Engineer: The target is a DUF3568 family protein from Halomonas, possibly a single domain of it, and the binder is a nanobody, numbered sequentially along its chain.

Target sequence: MRRWLLGFVLTVTLGGCASMAPPAPAEPATGNVPGSVVEVLDESMALLMESGYVIRHADADLGRVEAILGRWPGYRVRLEVQPAERGSRVEMTALRGGYPLPPDLLEPWLMTLRSRLGSGL

Starting binder: EVQLVESGGGLVQPGGSLTLSCAASGFTFSLSIMAWYRQAPGKKRELVAGILRDGSTYYMDSVKGRFTISRDNAKNSVYLQMNSLRAEDTAVYYCAAVWFRYGILFYWGQGTLVTVSS

Structure prediction before any mutation:
Amino acid sequence: MRRWLLGFVLTVTLGGCASMAPPAPAEPATGNVPGSVVEVLDESMALLMESGYVIRHADADLGRVEAILGRWPGYRVRLEVQPAERGSRVEMTALRGGYPLPPDLLEPWLMTLRSRLGSGL
Amino acid sequence: EVQLVESGGGLVQPGGSLTLSCAASGFTFSLSIMAWYRQAPGKKRELVAGILRDGSTYYMDSVKGRFTISRDNAKNSVYLQMNSLRAEDTAVYYCAAVWFRYGILFYWGQGTLVTVSS
């Protein structure tokens, strides 16, 4: 019996020594949410912690949160939050096992955040 | 073993309607986010509609008012009612189950083709 392996394998060549800060994942998921930057950061941290993440860095002045989940294969999530005309704009990136997740796969997380913030309005 | 099985795709005229169904098994359905994605030839995959655990919904702008996502937790099923179909809605539609607890996990169906053509 012949088995054909599809020759298309997405290979990320980043080495384990990229402590010199490889760039953030190339394309973030983006969305507008209700609330101030501080309110959005607070709710984002709550949602991440409920999901089992540890917050590694949070900066309300820069509008940034970084969280990790050490469970294999390892996850790193980064949020950047900026004021917008009618709330805030959120950009989200995530790594799974060191590989960037496509932004369309992160949109359901933004849907969840928006719903939680909207229920307070 | 997680399984998502889509059905209800087909050929339809512009302005017509279809209902897509997705039967799920192998996970706790009521705790997942359910979503429909689509991909047209030569285009990036896009999120069409999503439904949260609490029933809250999301739609991409171009389908708002025409498409309705719903879930039936007793039947482990998610549906996409598509009305007023347009040629640009032609794509393979994928059911997805999304899980953010203790990871970022996606489970995908095989897809069902929707063709909107006169």

Where does the nanobody sit?

Analyst: Mainly on the target's helical stretch from Asp104 to Ser115, with its CDR3 loop reaching across to target Ser51, Tyr75 and Leu101. These structures and all the outcomes are model predictions, so experiments might show something different.

Engineer: How does the binder mutation Phe100His alter recognition of the target?

Analyst: Predicted recognition worsens sharply. Phe100, in CDR3, rests against target Pro108 and Trp109, whereas the histidine variant has no reliable pose. A smaller, more polar ring probably suits that hydrophobic surface poorly. Phe100 stays.

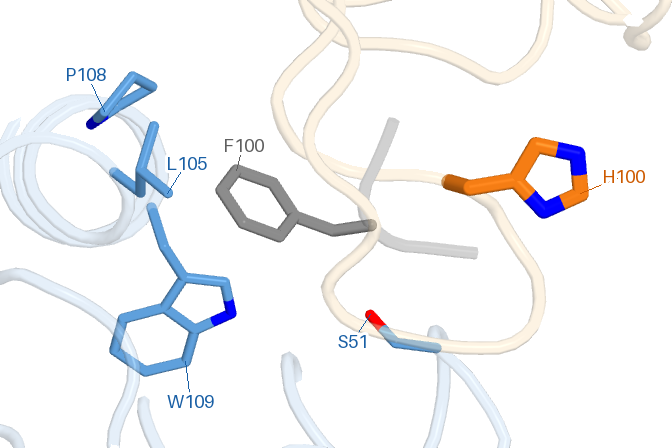
Phe100His, with the old side chain in gray, the new one in orange, and target Ser51, Leu105, Pro108 and Trp109 in blue. Dashes in these pictures mark polar contacts in a single prediction; the text follows the consensus of the predictions, so the two can differ.

Engineer: Would Asp54Pro+Tyr58Phe be preferred over the starting design?

Analyst: No, the start is predicted to bind better. In CDR2, Phe58 keeps the tyrosine's contact with target Met111 and adds Pro108, while Pro54 gives up a marginal contact with target Ser115. The pose shifts, and binder Arg45 loses its salt bridge to target Asp104. New contacts, including a salt bridge from binder Arg53 to target Glu50, apparently don't compensate.

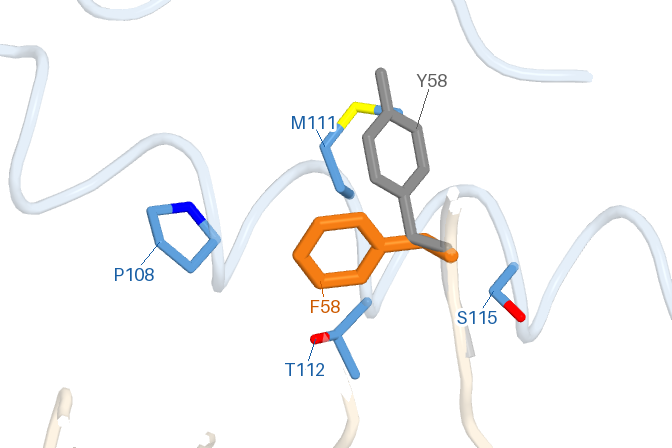
Tyr58Phe, with the old binder laid onto the new pose, near target Pro108, Met111, Thr112 and Ser115.

Engineer: Does Leu52Phe+Tyr102Ile reduce predicted affinity?

Analyst: Yes, it is predicted to fall steeply. Binder Leu52 lies against target Met111 and Thr112, while binder Tyr102 meets target Gly52 and Arg71 and shares a backbone hydrogen bond with Ser51. The variant cannot be placed with confidence, and either mutation could be responsible. Neither is kept.

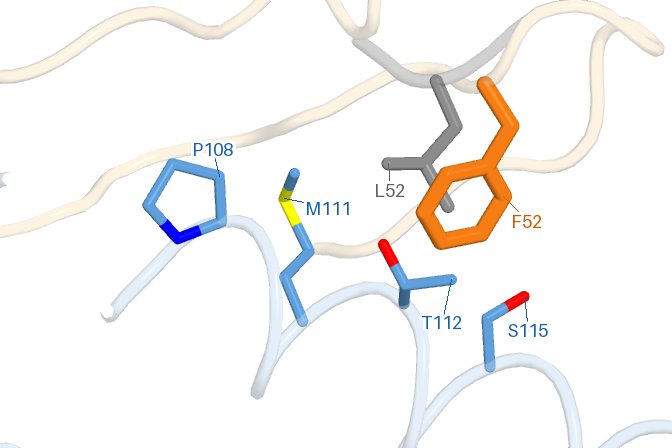
Leu52Phe beside target Pro108, Met111, Thr112 and Ser115.

Engineer: Does Phe100Thr+Phe106Leu hurt modelled binding?

Analyst: Yes, modelled binding suffers badly, and no dependable pose emerges. CDR3 loses two rings, one against target Pro108 and Trp109, the other against Leu105. The smaller replacements plausibly cover less hydrophobic surface, though their effects can't be separated.

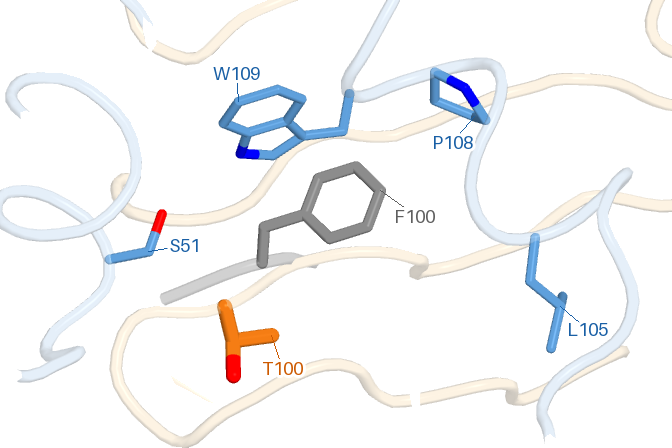
Phe100Thr with target Ser51, Leu105, Pro108 and Trp109.

Engineer: How does Tyr102Gly+Ile104Phe alter recognition?

Analyst: Predicted recognition improves, making this the best design so far. In CDR3, Ile104 touches target Tyr75 and Leu101. Phenylalanine loses a backbone hydrogen bond to Tyr75 but also reaches target Val77, Met92, Leu106 and Trp109, suggesting that it fills a hydrophobic pocket. Gly102 keeps the backbone bond to target Ser51 without the tyrosine's packing, and binder Ser56 loses its hydrogen bond to target Ser115. Both mutations carry forward, their separate contributions unknown.

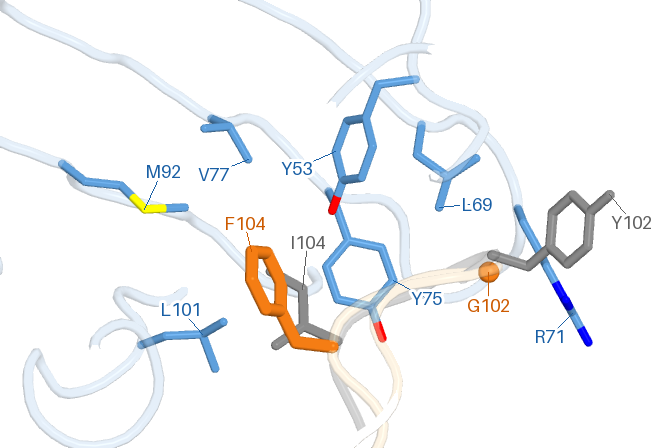
Ile104Phe and Tyr102Gly among target residues including Arg71, Tyr75, Val77, Met92 and Leu101.

Engineer: Would adding Ser32Phe be preferred over the best design so far?

Analyst: Yes, it is predicted to bind better, and it is kept. Neither serine nor phenylalanine at this CDR1 position touches the target consistently, so the contacts don't explain the gain.

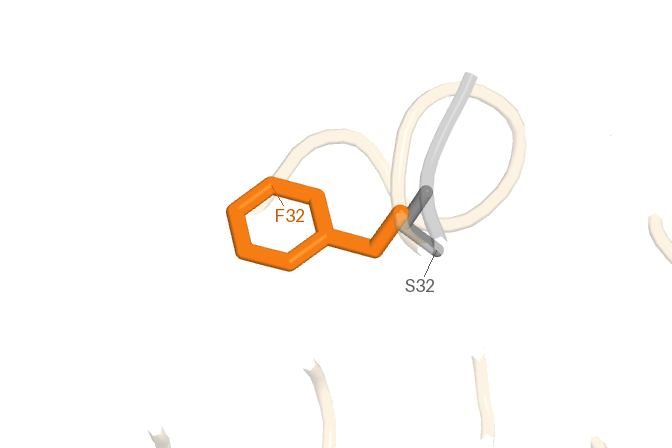
Ser32Phe, with no target residue close enough to draw.

Engineer: Does Phe104Val reduce computed affinity?

Analyst: Yes, computed affinity drops greatly. Valine regains the backbone hydrogen bond to target Tyr75 and still touches Tyr75 and Leu101, but no longer reaches Val77, Met92 or Leu106. As a single mutation, it suggests that filling the pocket matters more than that bond. Phe104 stays.

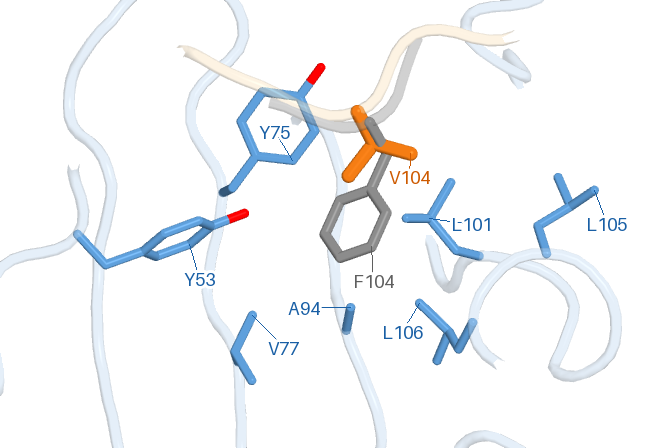
Phe104Val among target residues including Tyr75, Val77, Leu101 and Leu106.

Engineer: Does Gly50Val+Phe104Tyr hurt predicted binding?

Analyst: Yes, binding is expected to weaken. In CDR2, Val50 presses on target Met111, which glycine only grazes. Tyr104 hydrogen bonds to target Tyr75 and the backbone of Leu105, but lacks phenylalanine's contacts with target Val77 and Met92. The hydroxyl may seat the ring less well, or valine may crowd the helix. Neither is kept.

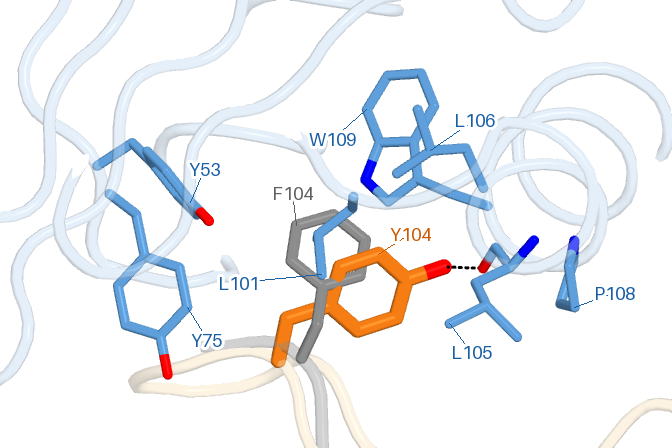
Phe104Tyr among target residues including Tyr75, Leu101, Leu105, Leu106 and Trp109.

Engineer: How does Gly103Leu change the way the binder recognises the target?

Analyst: Recognition worsens in the prediction. This CDR3 glycine skims target Tyr53, Leu69 and Tyr75. Leucine settles against Tyr75, but binder Phe104 loses its own contact there, and binder Arg101 loses a hydrogen bond to the backbone of target Glu50. The added bulk seems to disturb its neighbours, so glycine remains.

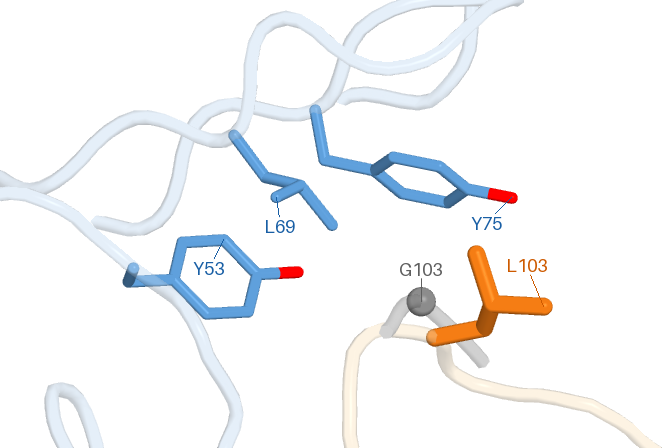
Gly103Leu beside target Tyr53, Leu69 and Tyr75.

Engineer: Would the Gly50Arg variant be preferred for engaging the target?

Analyst: No, the best design so far is predicted to bind far better. Glycine sits just within reach of target Met111, and with arginine there is no trustworthy pose. There is probably too little room for a long, charged side chain against the helix.

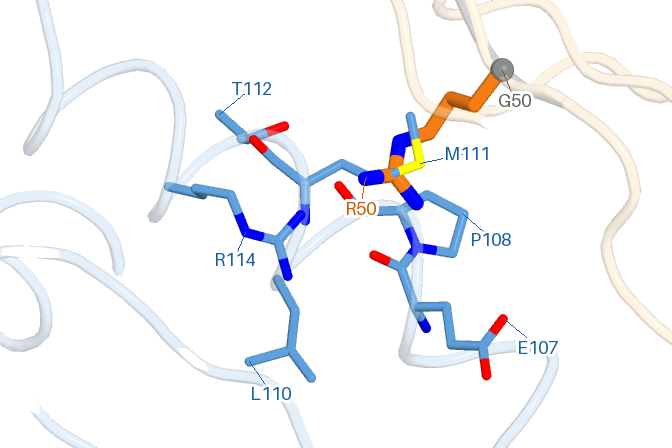
Gly50Arg, laid onto the earlier design's pose, near target residues including Glu107, Pro108, Met111 and Arg114.

Engineer: Does Arg53Val reduce predicted affinity?

Analyst: No, affinity is predicted to increase, and Val53 joins the best design so far. Neither residue at this CDR2 position makes a lasting contact with the target, so the reason isn't evident from the interface.

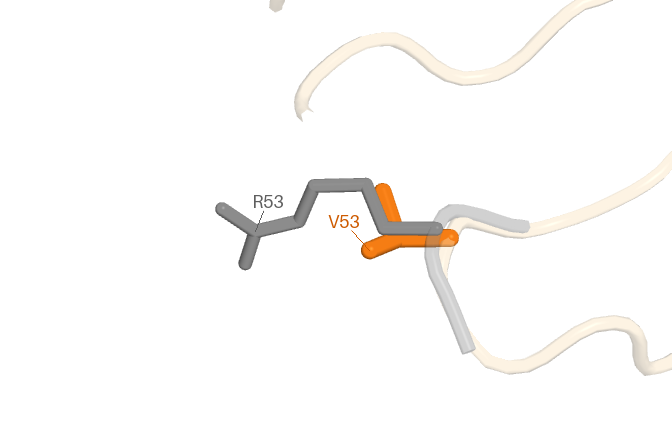
Arg53Val, with no target residue near enough to be shown.

Engineer: Does Gly102Ala+Phe106Leu hurt computed binding?

Analyst: Yes, computed binding is much poorer. Ala102 preserves the backbone bond to target Ser51, and binder Leu106 still touches target Leu105. However, framework residues Arg45 and Trp108 both lose contact with that leucine. Phe106 may organise the packing around it, although a cost from alanine's methyl group can't be excluded.

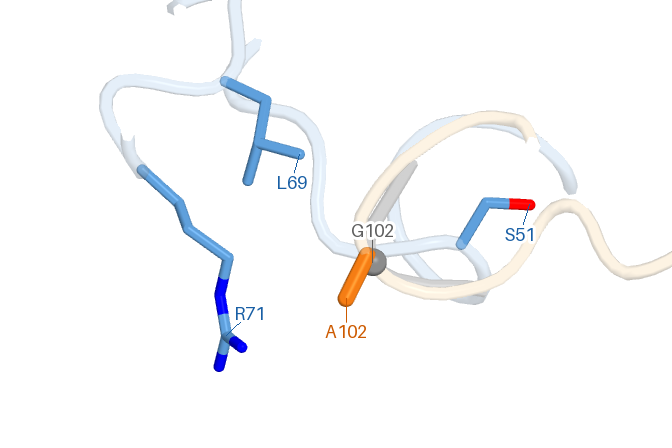
Gly102Ala with target Ser51, Leu69 and Arg71.

Engineer: How does Tyr58Arg+Val98Ile alter recognition?

Analyst: Modelled recognition worsens. Arg58 retains the contact with target Met111 but brings a positive charge close to target Arg114. In CDR3, Ile98 meets target Pro108 as valine does. Repulsion is a plausible cause, though isoleucine's extra bulk could also contribute. Neither carries forward.

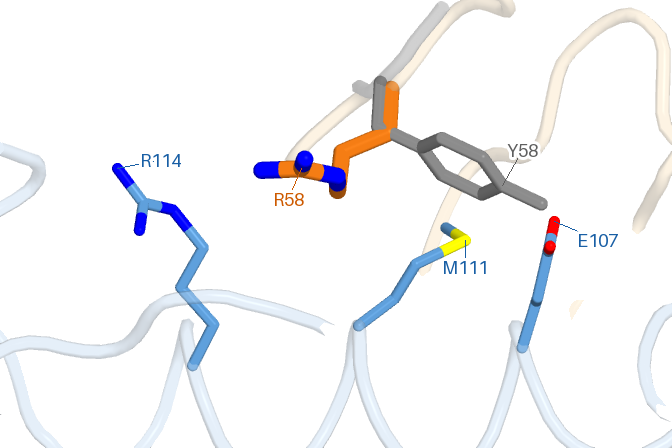
Tyr58Arg beside target Glu107, Met111 and Arg114.

Engineer: Would Leu52Lys+Tyr58Val be preferred over the best design so far?

Analyst: No, it is expected to bind far worse. Binder Leu52 and Tyr58 both lean on target Met111, and the variant has no well-defined pose. Charging one and shrinking the other probably strips the methionine of its hydrophobic partners.

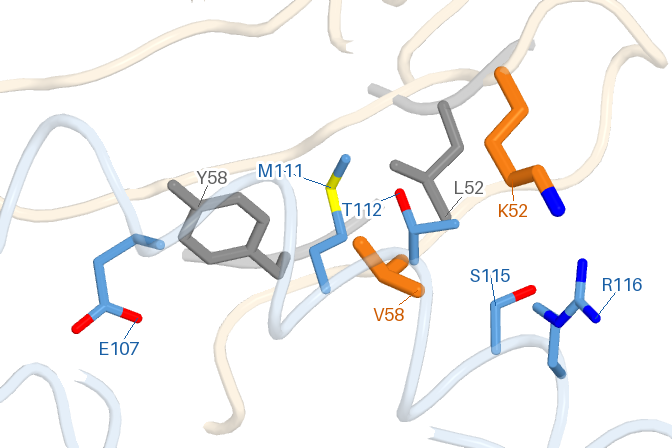
Leu52Lys and Tyr58Val with target Glu107, Met111, Thr112, Ser115 and Arg116.

Engineer: Does Ile33Phe+Phe106Ile reduce modelled affinity?

Analyst: Yes, modelled affinity falls a long way. In CDR1, Phe33 keeps isoleucine's contact with target Pro108 and adds Met111. Binder Ile106 still meets target Leu105, but binder Arg45 no longer does. That again hints at a role for the ring of Phe106, though crowding by Phe33 is also possible.

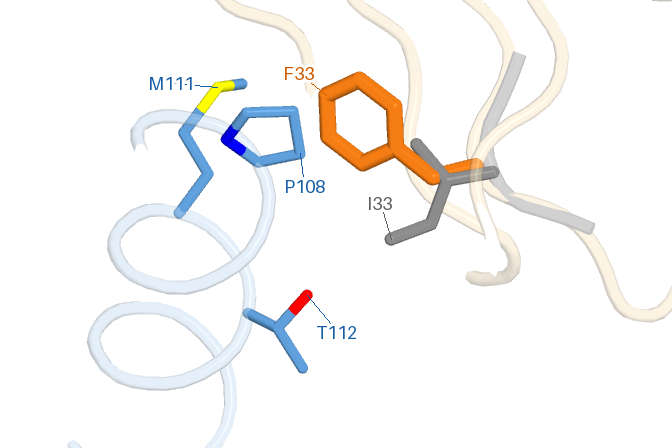
Ile33Phe beside target Pro108, Met111 and Thr112.

Engineer: Does Gly50Lys hurt predicted binding?

Analyst: Yes, the predicted loss is large. Glycine only brushes target Met111, and lysine leaves the binder without a credible placement. As with arginine, a long, charged side chain probably cannot be accommodated here.

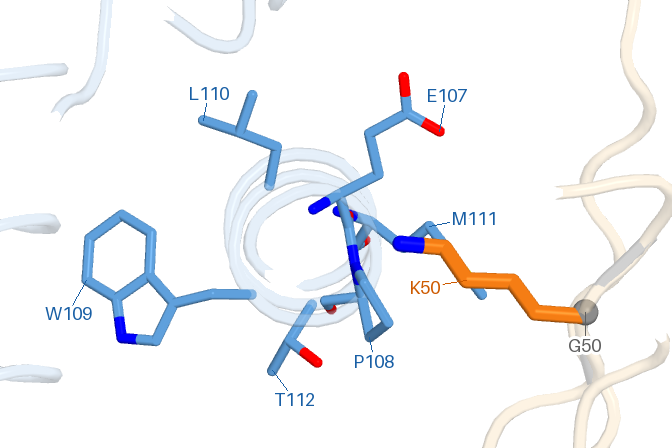
Gly50Lys, laid onto the earlier design's pose, near target residues including Glu107, Pro108, Met111 and Thr112.

Engineer: Which design ranks highest overall?

Analyst: The one carrying Ser32Phe+Arg53Val+Tyr102Gly+Ile104Phe. It is predicted to bind far better than the start, with a confidently modelled interface.

Final binder: EVQLVESGGGLVQPGGSLTLSCAASGFTFSLFIMAWYRQAPGKKRELVAGILVDGSTYYMDSVKGRFTISRDNAKNSVYLQMNSLRAEDTAVYYCAAVWFRGGFLFYWGQGTLVTVSS

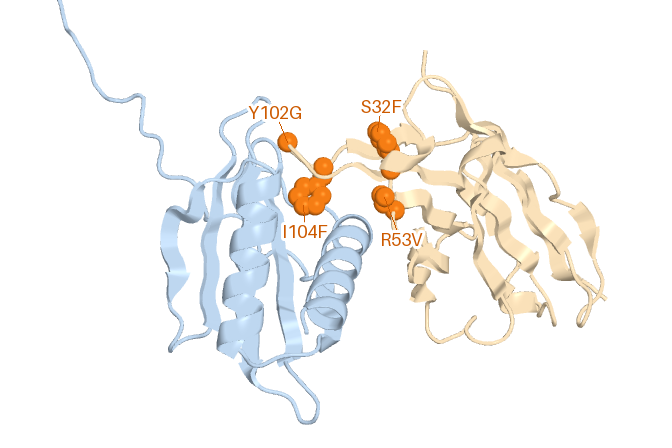
The whole final complex, with the target in pale blue, the binder in pale orange, and the side chains that differ from the start as orange spheres.

Engineer: So what does this target want from a binder?

Analyst: The predictions favor nonpolar aromatic rings in CDR3. Phe104 fills the pocket formed by target Tyr75, Met92, Leu101, Leu106 and Trp109, and Phe100 covers target Leu47, Trp109 and Thr112 in the final design. Single mutations support both. Phe106 on target Leu105 also looks important, although that evidence comes only from paired mutations.

Along the helix, the favored design sets aliphatic Ile33 and Val98 against target Pro108, and Leu52 and Tyr58 against target Met111. Polar contacts surround this core. Binder Lys44 and Arg45 form salt bridges with target Glu27 and Asp104 respectively, while hydrogen bonds link binder Tyr37 to target Asp104, binder Asp54 to target Ser115, and binder Gly102 to target Ser51. Phe32 and Val53 are favored for reasons the contacts don't reveal.

The predictions also favor leaving glycine at binder positions 50 and 103. They argue against long, charged residues at 50, against smaller or more polar replacements for the CDR3 phenylalanines and, more tentatively, against positive charge near target Arg114. An extra contact is no assurance of better predicted binding, especially when existing packing is lost along with it.